Mutating a nanobody against a DUF551 domain-containing protein

The target is a DUF551 domain-containing protein: MDDNGNQWVNVEHRLPESKEGMWSKEVIALTDTGDVFKLSCMGSYWQRTKAFIDSGASKVTHWMPLNYPDD

The starting nanobody binder, numbered sequentially along its chain: QVKLQESGGGLVQPGESLTLSCAVSVRISSFNRMGWYRQAPGKQREMVASIFSNGSLSYLDSVKGRFTVSRDNTKNTVKLQMNSLKPEDTAIYYCNALLISGGDIDNYWGQGTQVTVSS

Computed backbone of the complex, before any changes:
């Protein structure tokens, strides 16, 4: 399931679901620099953690759900 | 411990070809995404070519039709065939492999191989 390339979602097609003014569930986010972080999204705004900022990435390009086996 | 080792870089003339190879120390069939990034001095690292686990491919627009990414699960290698090279392709090229298992993210990078296309 989690090794399927179809799980990666282009941010231009769809963003993680969130209620207005609230953060989405945490997702796996791929950046333009190839770095990968666990981030939340509020509408179209992606969380700016220290790690994200330090990576030099300017945007998230793709995301996929975090899938925990015992959910 | 996962190791990625690039090879095949060098100095070439415009219009020539190079093949980059990335040897991976473990089975590559389980990686969620593998591919090649490049970084020129003073510039942001950028995606060149990616292979997703379902076999689909993605390329930087400026290399489409000139570069081809492939992987060989038997040899645990990822290759980048670079044809019609241009001076703007000059950069350090990095192999990248992403492994996601449950909530754990392991994003592996090679040390890079220099590609220089003379102007």
């Amino acid at each position: 399931m989690d090794d399927n390339g179809n799980q990666w979602v282009n941010v231009e097609h769809r963003l993680p679901e969130s209620k207005e003014g609230m953060w989405s569930k945490e997702v796996i986010a791929l950046t333009d620099t190839g770095d990968v972080f666990k981030l939340s999204c509020m509408g179209s705004y992606w969380q700016r953690t220290k790690a994200f900022i330090d990576s030099g990435a300017s945007k998230v390009t793709h995301w996929m759900p975090l899938n925990y086996p015992d959910d | 411990q996962v190791k990625l080792q690039e090879s095949g870089g060098g100095l070439v003339q415009p219009g020539e070809s190079l093949t980059l190879s990335c040897a991976v120390s473990v089975r590559i069939s389980s990686f969620n995404r593998m591919g090649w990034y490049r970084q020129a001095p003073g510039k942001q690292r950028e995606m060149v070519a990616s292979i997703f686990s379902n076999g689909s491919l993605s390329y930087l627009d400026s290399v489409k039709g000139r570069f081809t990414v492939s992987r060989d699960n038997t040899k645990n290698t990822v290759k980048l065939q670079m044809n019609s090279l241009k001076p703007e392709d000059t950069a350090i090229y990095y192999c990248n492999a992403l492994l996601i298992s449950g909530g754990d993210i392991d994003n592996y990078w090679g040390q890079g191989t220099q590609v220089t296309v003379s102007s």

All structures here are computed models, and all binding outcomes are predictions drawn from them, not measurements.

1. The first candidate has threonine in place of Ser53 in the binder's CDR2 loop and serine in place of Gly103 in CDR3. Little change in binding is expected. Thr53 only grazes target Gly5, while Ser103 keeps a backbone hydrogen bond to target Lys38 and adds one to Asp70, without evident benefit. The starting nanobody remains the working design.

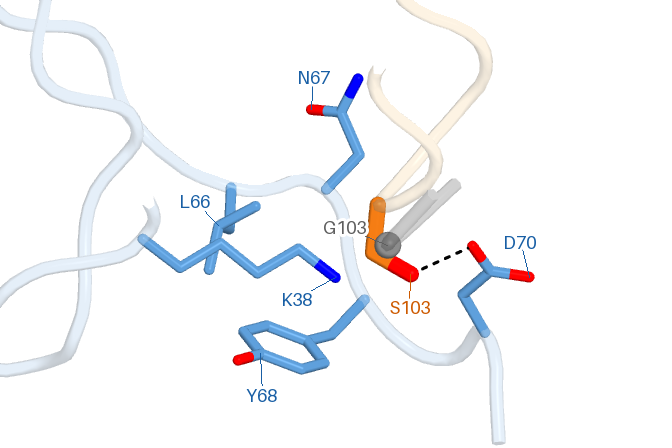
Serine (orange) in place of Gly103 (gray), with target residues including Lys38 and Asp70 in blue. Throughout, dashed lines are the polar contacts of just the one model drawn; the discussion ignores those that don't recur across predictions.

2. Tyrosine in place of Gly102 in CDR3 is expected to make no real difference. The ring rests against target Pro69, where glycine only brushed Asn67 and Pro69, but that packing seems to add little.

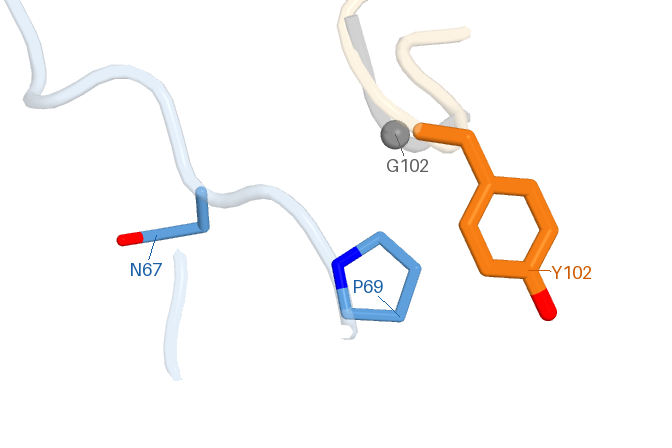
Tyrosine in place of Gly102, with target Asn67 and Pro69.

3. With lysine in place of Gly103, predicted binding stays about level. Lysine keeps the backbone bond to target Lys38 and reaches Tyr68, and binder Asn32 gains a hydrogen bond to target Trp8. Extra contacts alone do not ensure a gain.

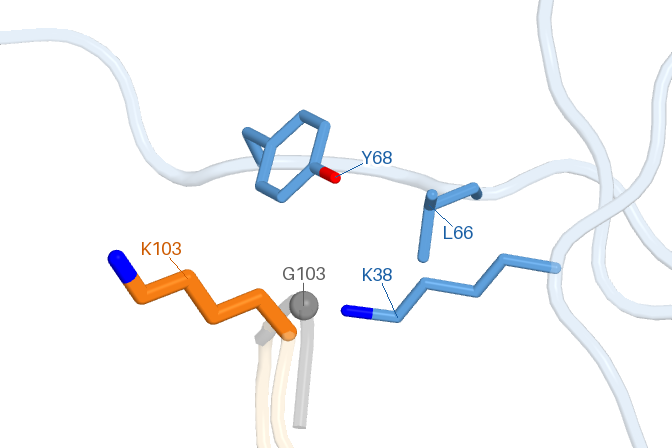
Lysine in place of Gly103, with target Lys38, Leu66 and Tyr68.

4. Leucine in place of Gly102 and aspartate in place of Asn107, both in CDR3, are expected to hurt badly. The complex cannot be modeled reliably. Asn107 had hydrogen-bonded to the backbone of target Gly34, a role aspartate may fill poorly, though either mutation could be responsible.

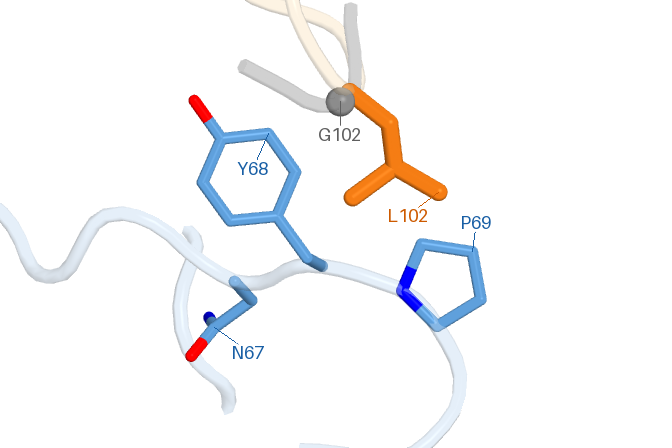
Leucine in place of Gly102, with target Asn67, Tyr68 and Pro69.

5. Aspartate in place of Asn54 in CDR2 is expected to hurt. Faint contacts with target Asn4 and Asn6 give way to packing against Gln7. A negative charge may be unwelcome near the target's acidic N-terminus.

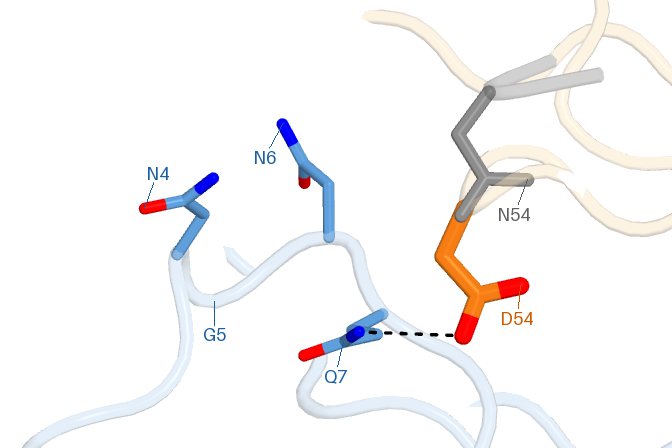
Aspartate in place of Asn54, with target Asn4 through Gln7.

6. This candidate pairs arginine in place of Gly102 with aspartate in place of Asn107, and is expected to hurt binding severely. Again no dependable binding arrangement emerges. Two very different residues at 102 give the same result, so suspicion falls on the shared Asp107, whose side chain cannot donate a hydrogen bond to target Gly34.

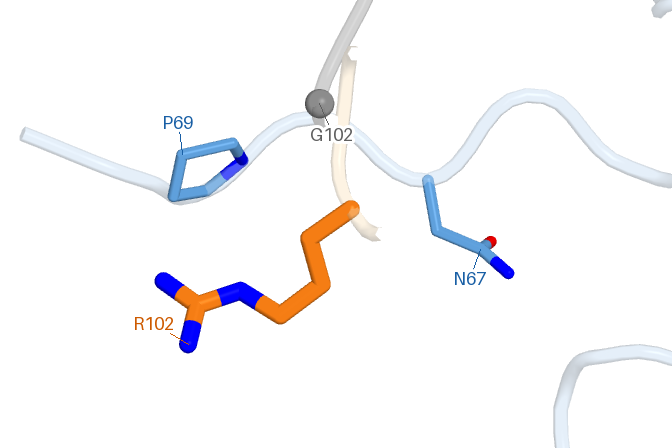
Arginine in place of Gly102, with target Asn67 and Pro69.

7. Isoleucine in place of Gly103 is expected to help. The backbone bond to target Lys38 survives, and the new side chain settles against Leu66 and Tyr68. A branched hydrocarbon probably suits this nonpolar patch better than serine or lysine does. This becomes the working design.

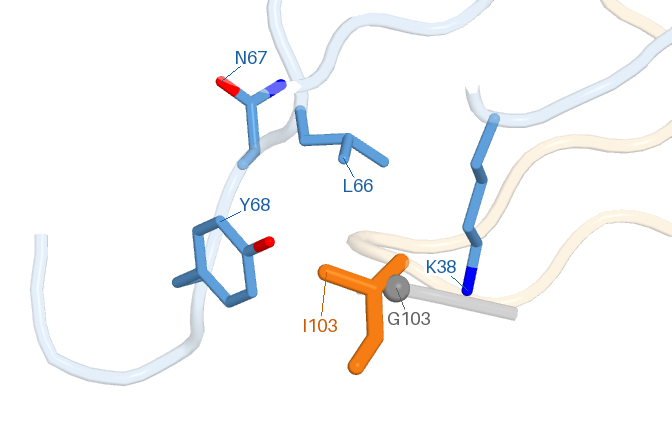
Isoleucine in place of Gly103, with target Lys38, Leu66 and Tyr68.

8. Next come histidine in place of Arg33 in CDR1 and tyrosine in place of Gly102, with an expected effect close to neutral. His33 keeps contact with target Leu30 and adds Trp8, to which binder Asn32 gains a backbone hydrogen bond. Tyr102 meets target Tyr68, but Ile103 loses its hold on target Lys38, Leu66 and Tyr68. Gains and losses may cancel, and neither mutation is kept.

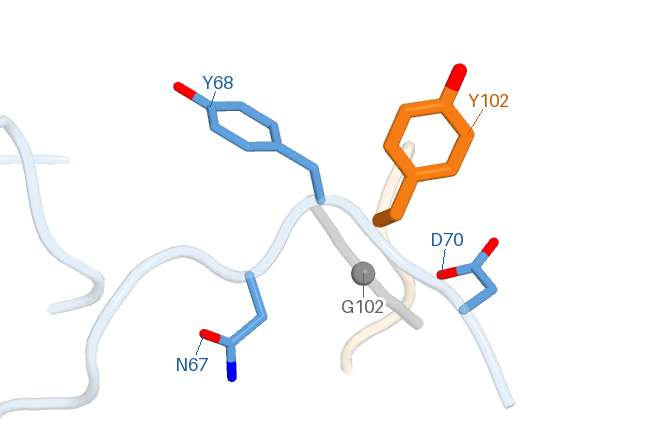
Tyrosine in place of Gly102, with target Asn67, Tyr68 and Asp70.

9. Tyrosine in place of Gly102, now alone on the working design, is expected to hurt greatly. Tyr102 again takes target Tyr68, and Ile103 loses the same contacts. The mutation was harmless beside Gly103, so the two larger neighbors appear to compete. By comparison, His33 seems to have offset the damage in candidate 8.

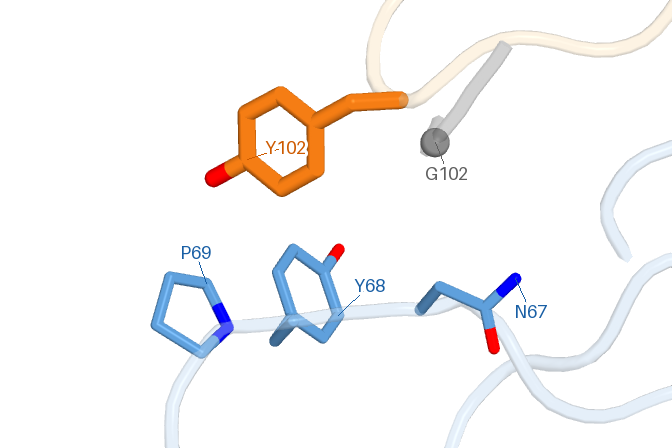
Tyrosine in place of Gly102, with target Asn67, Tyr68 and Pro69.

10. Tyrosines in place of both Ser101 and Gly102 are expected to help. Tyr102 now lies against target Asn67 and Pro69, Ile103 keeps its contacts, and binder Asn32 hydrogen-bonds to target Trp8. Tyr101, the only difference from candidate 9, has no lasting target contact, so it may act by shaping the loop. Both join the working design.

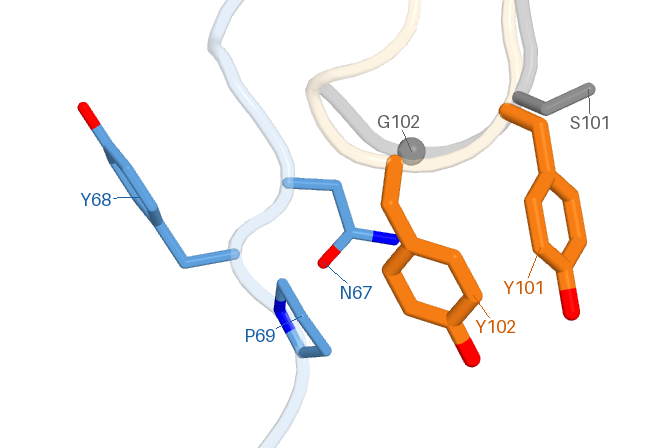
Tyrosines in place of Ser101 and Gly102, with target Asn67, Tyr68 and Pro69.

11. Serine in place of Phe52 in CDR2, with arginine in place of Asn107, is expected to hurt sharply. The nanobody sits differently, and position 52 loses its packing on target Trp8. Arg107 trades the bond to target Gly34 for bonds to the target backbone at Ile53, Gly56 and Ala57. The two effects cannot be separated.

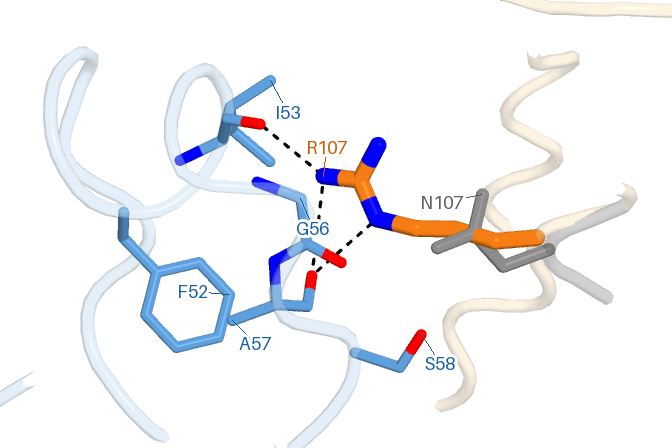
Arginine in place of Asn107 near target Ile53, Gly56 and Ala57, with the old binder overlaid on the new pose.

12. Histidine in place of Ser56 in CDR2 and tryptophan in place of Ile100 in CDR3 are expected to hurt heavily. The binder's placement becomes uncertain. Ser56 had no stable contact, whereas Ile100 nestled among target Trp8, Ile28 and Met64. Tryptophan may be too large there, though His56 could also contribute.

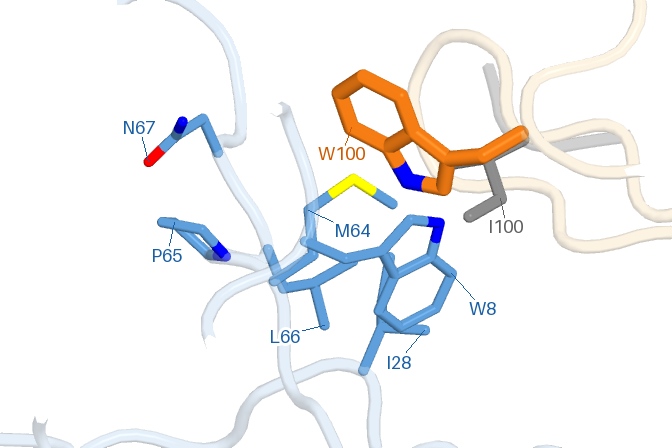
Tryptophan in place of Ile100, with target Trp8, Ile28 and Met64.

13. Tyrosine in place of Phe52 arrives with valine in place of Ile103, and together they are expected to help. Tyr52 still meets target Trp8, Val103 retains target Lys38, Leu66 and Tyr68, and binder Asn54 gains packing against target Gly5. The contacts do not reveal which mutation matters more. Both enter the working design.

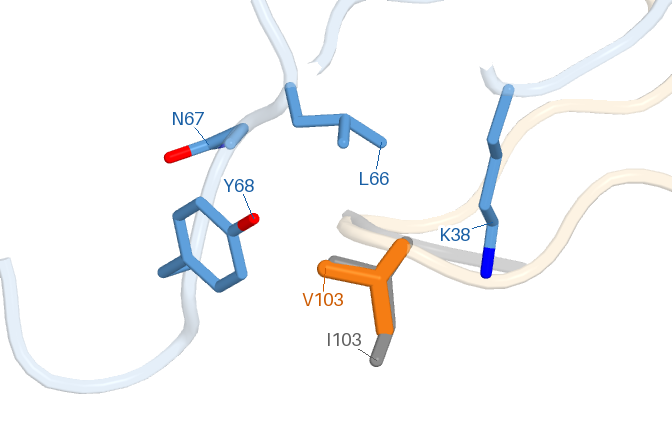
Valine in place of Ile103, with target Lys38, Leu66 and Tyr68.

14. Leucine in place of Asn32 in CDR1 and histidine in place of Tyr102 are expected to hurt a great deal. No trustworthy complex results. Leucine's side chain cannot reproduce the hydrogen bond to target Trp8, and histidine may cover target Asn67 and Pro69 less well.

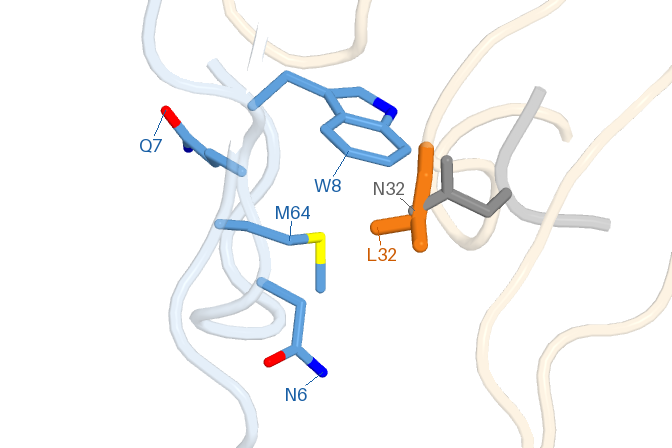
Leucine in place of Asn32, with target Asn6, Gln7, Trp8 and Met64.

15. Glycines in place of Asn32 and Ser56 are expected to hurt severely. Position 32 loses its bond and packing with target Trp8, position 56 its faint touch on target Asn6, and binder Asn54 leaves target Gly5. Added loop flexibility may compound these losses.

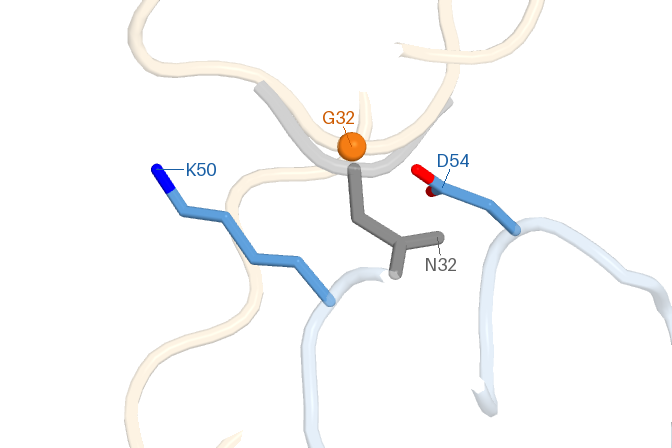
Glycine in place of Asn32, with target Lys50 and Asp54 and the old binder overlaid on the new pose.

16. The next candidate carries aspartate in place of Ser56 and, in CDR3, glutamate in place of Ile105. The pair is expected to hurt badly, leaving the binder without a clear placement. Ile105 lay against target Ile28, Val36 and Lys38, a largely nonpolar site where burying a charge is probably costly. Asp56 may share the blame.

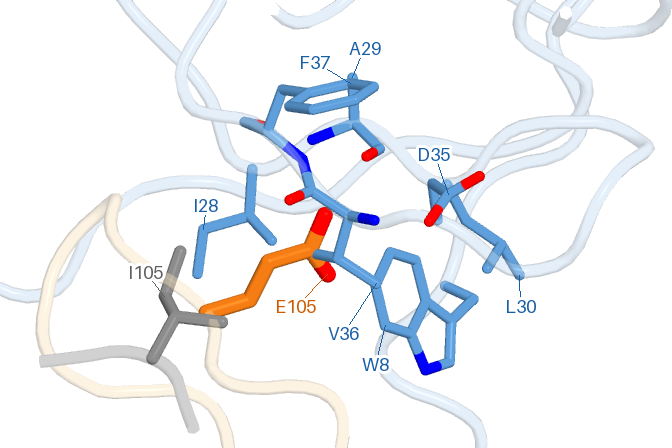
Glutamate in place of Ile105, overlaid on the earlier pose, with target Ile28, Leu30 and Val36.

17. Phenylalanine in place of Asn32 plus lysine in place of Ser56 is expected to hurt greatly. The model is too uncertain to assign contacts. The result fits a need for a small polar residue beside target Trp8, although Asn32 is never mutated alone.

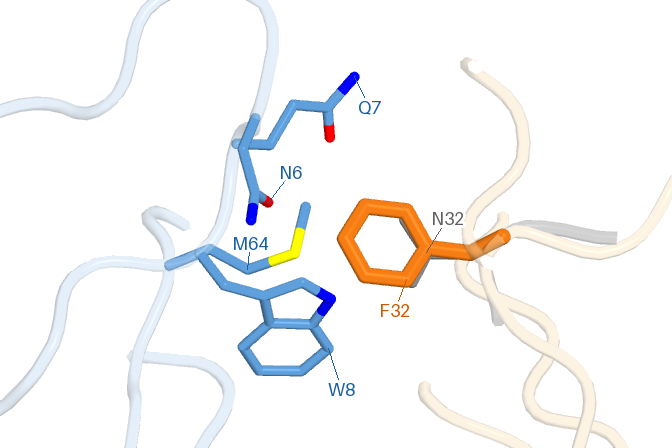
Phenylalanine in place of Asn32, overlaid on the earlier pose, with target Asn6, Trp8 and Met64.

18. Glutamine in place of Arg33 is expected to hurt. It exchanges packing on target Leu30 for a hydrogen bond to Trp8, while binder Asn32 loses its own bond and packing there. The new bond apparently fails to repay those losses.

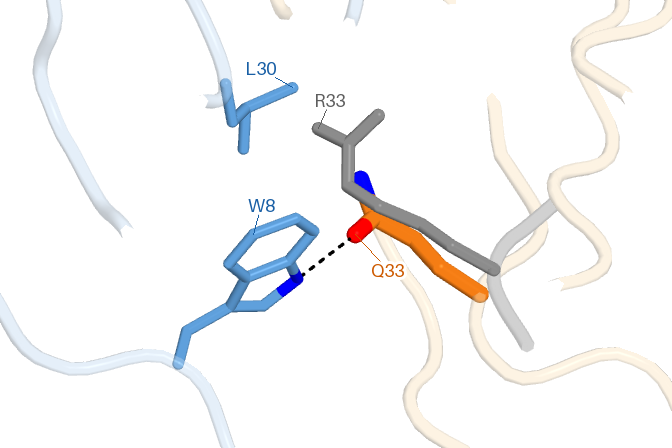
Glutamine in place of Arg33, with target Trp8 and Leu30.

19. Phenylalanine in place of Ser56 is expected to hurt sharply. Serine skimmed target Asn6, but the ring finds no steady partner and the nanobody shifts. Binder Asn32 and Arg33 leave target Trp8 and Leu30, respectively. New contacts, from binder Arg33 and Met47 to target Gly34 and from Ile105 to target Phe37, seem not to compensate. Position 56 may therefore have mattered in the earlier pairs too.

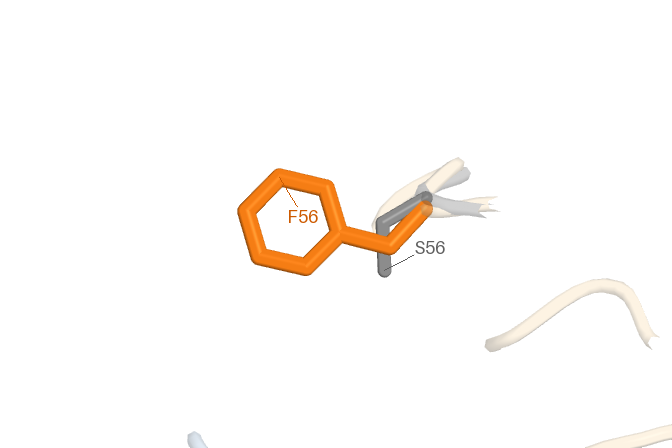
Phenylalanine in place of Ser56, with the old binder overlaid on the new pose and no target residue near enough to draw.

The best design is candidate 13, predicted to bind far better than the start: QVKLQESGGGLVQPGESLTLSCAVSVRISSFNRMGWYRQAPGKQREMVASIYSNGSLSYLDSVKGRFTVSRDNTKNTVKLQMNSLKPEDTAIYYCNALLIYYVDIDNYWGQGTQVTVSS

It carries tyrosines in place of Phe52, Ser101 and Gly102, and valine in place of Gly103, and its interface is modeled with confidence.

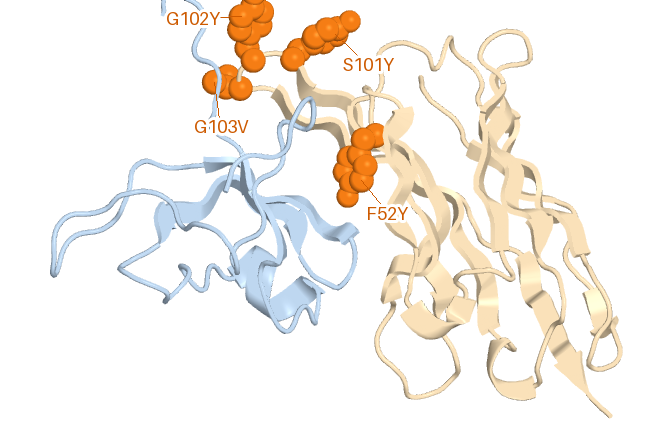
The final complex, with the target pale blue, the binder pale orange and the mutated side chains as orange spheres.

The predictions favor a hydrophobic CDR3, with Leu98, Ile100 and Ile105 covering target Trp8, Ile28, Val36 and Met64. Binder position 103 does best with a branched nonpolar side chain against target Leu66 and Tyr68, its backbone bonded to Lys38. Tyrosine at 102 is favored when Tyr101 accompanies it. Around target Trp8 and Leu30, the preferred binder residues are Asn32, Arg33 and an aromatic ring at 52.

The favored design also keeps Asn107 bonded to target Gly34. Its framework residues Tyr37, Gln44, Arg45 and Trp109, never varied here, engage target Thr33 through Asp35, with Arg45 forming a salt bridge to Asp35.

The predictions argue against aspartate at binder position 54 and a bulky ring at 56. Less certainly, because the evidence comes from paired mutations, they disfavor acidic residues at 105 and 107, tryptophan at 100 and replacing Asn32. A new contact is seldom worth having if it dislodges the binder's hold on target Trp8 or Lys38.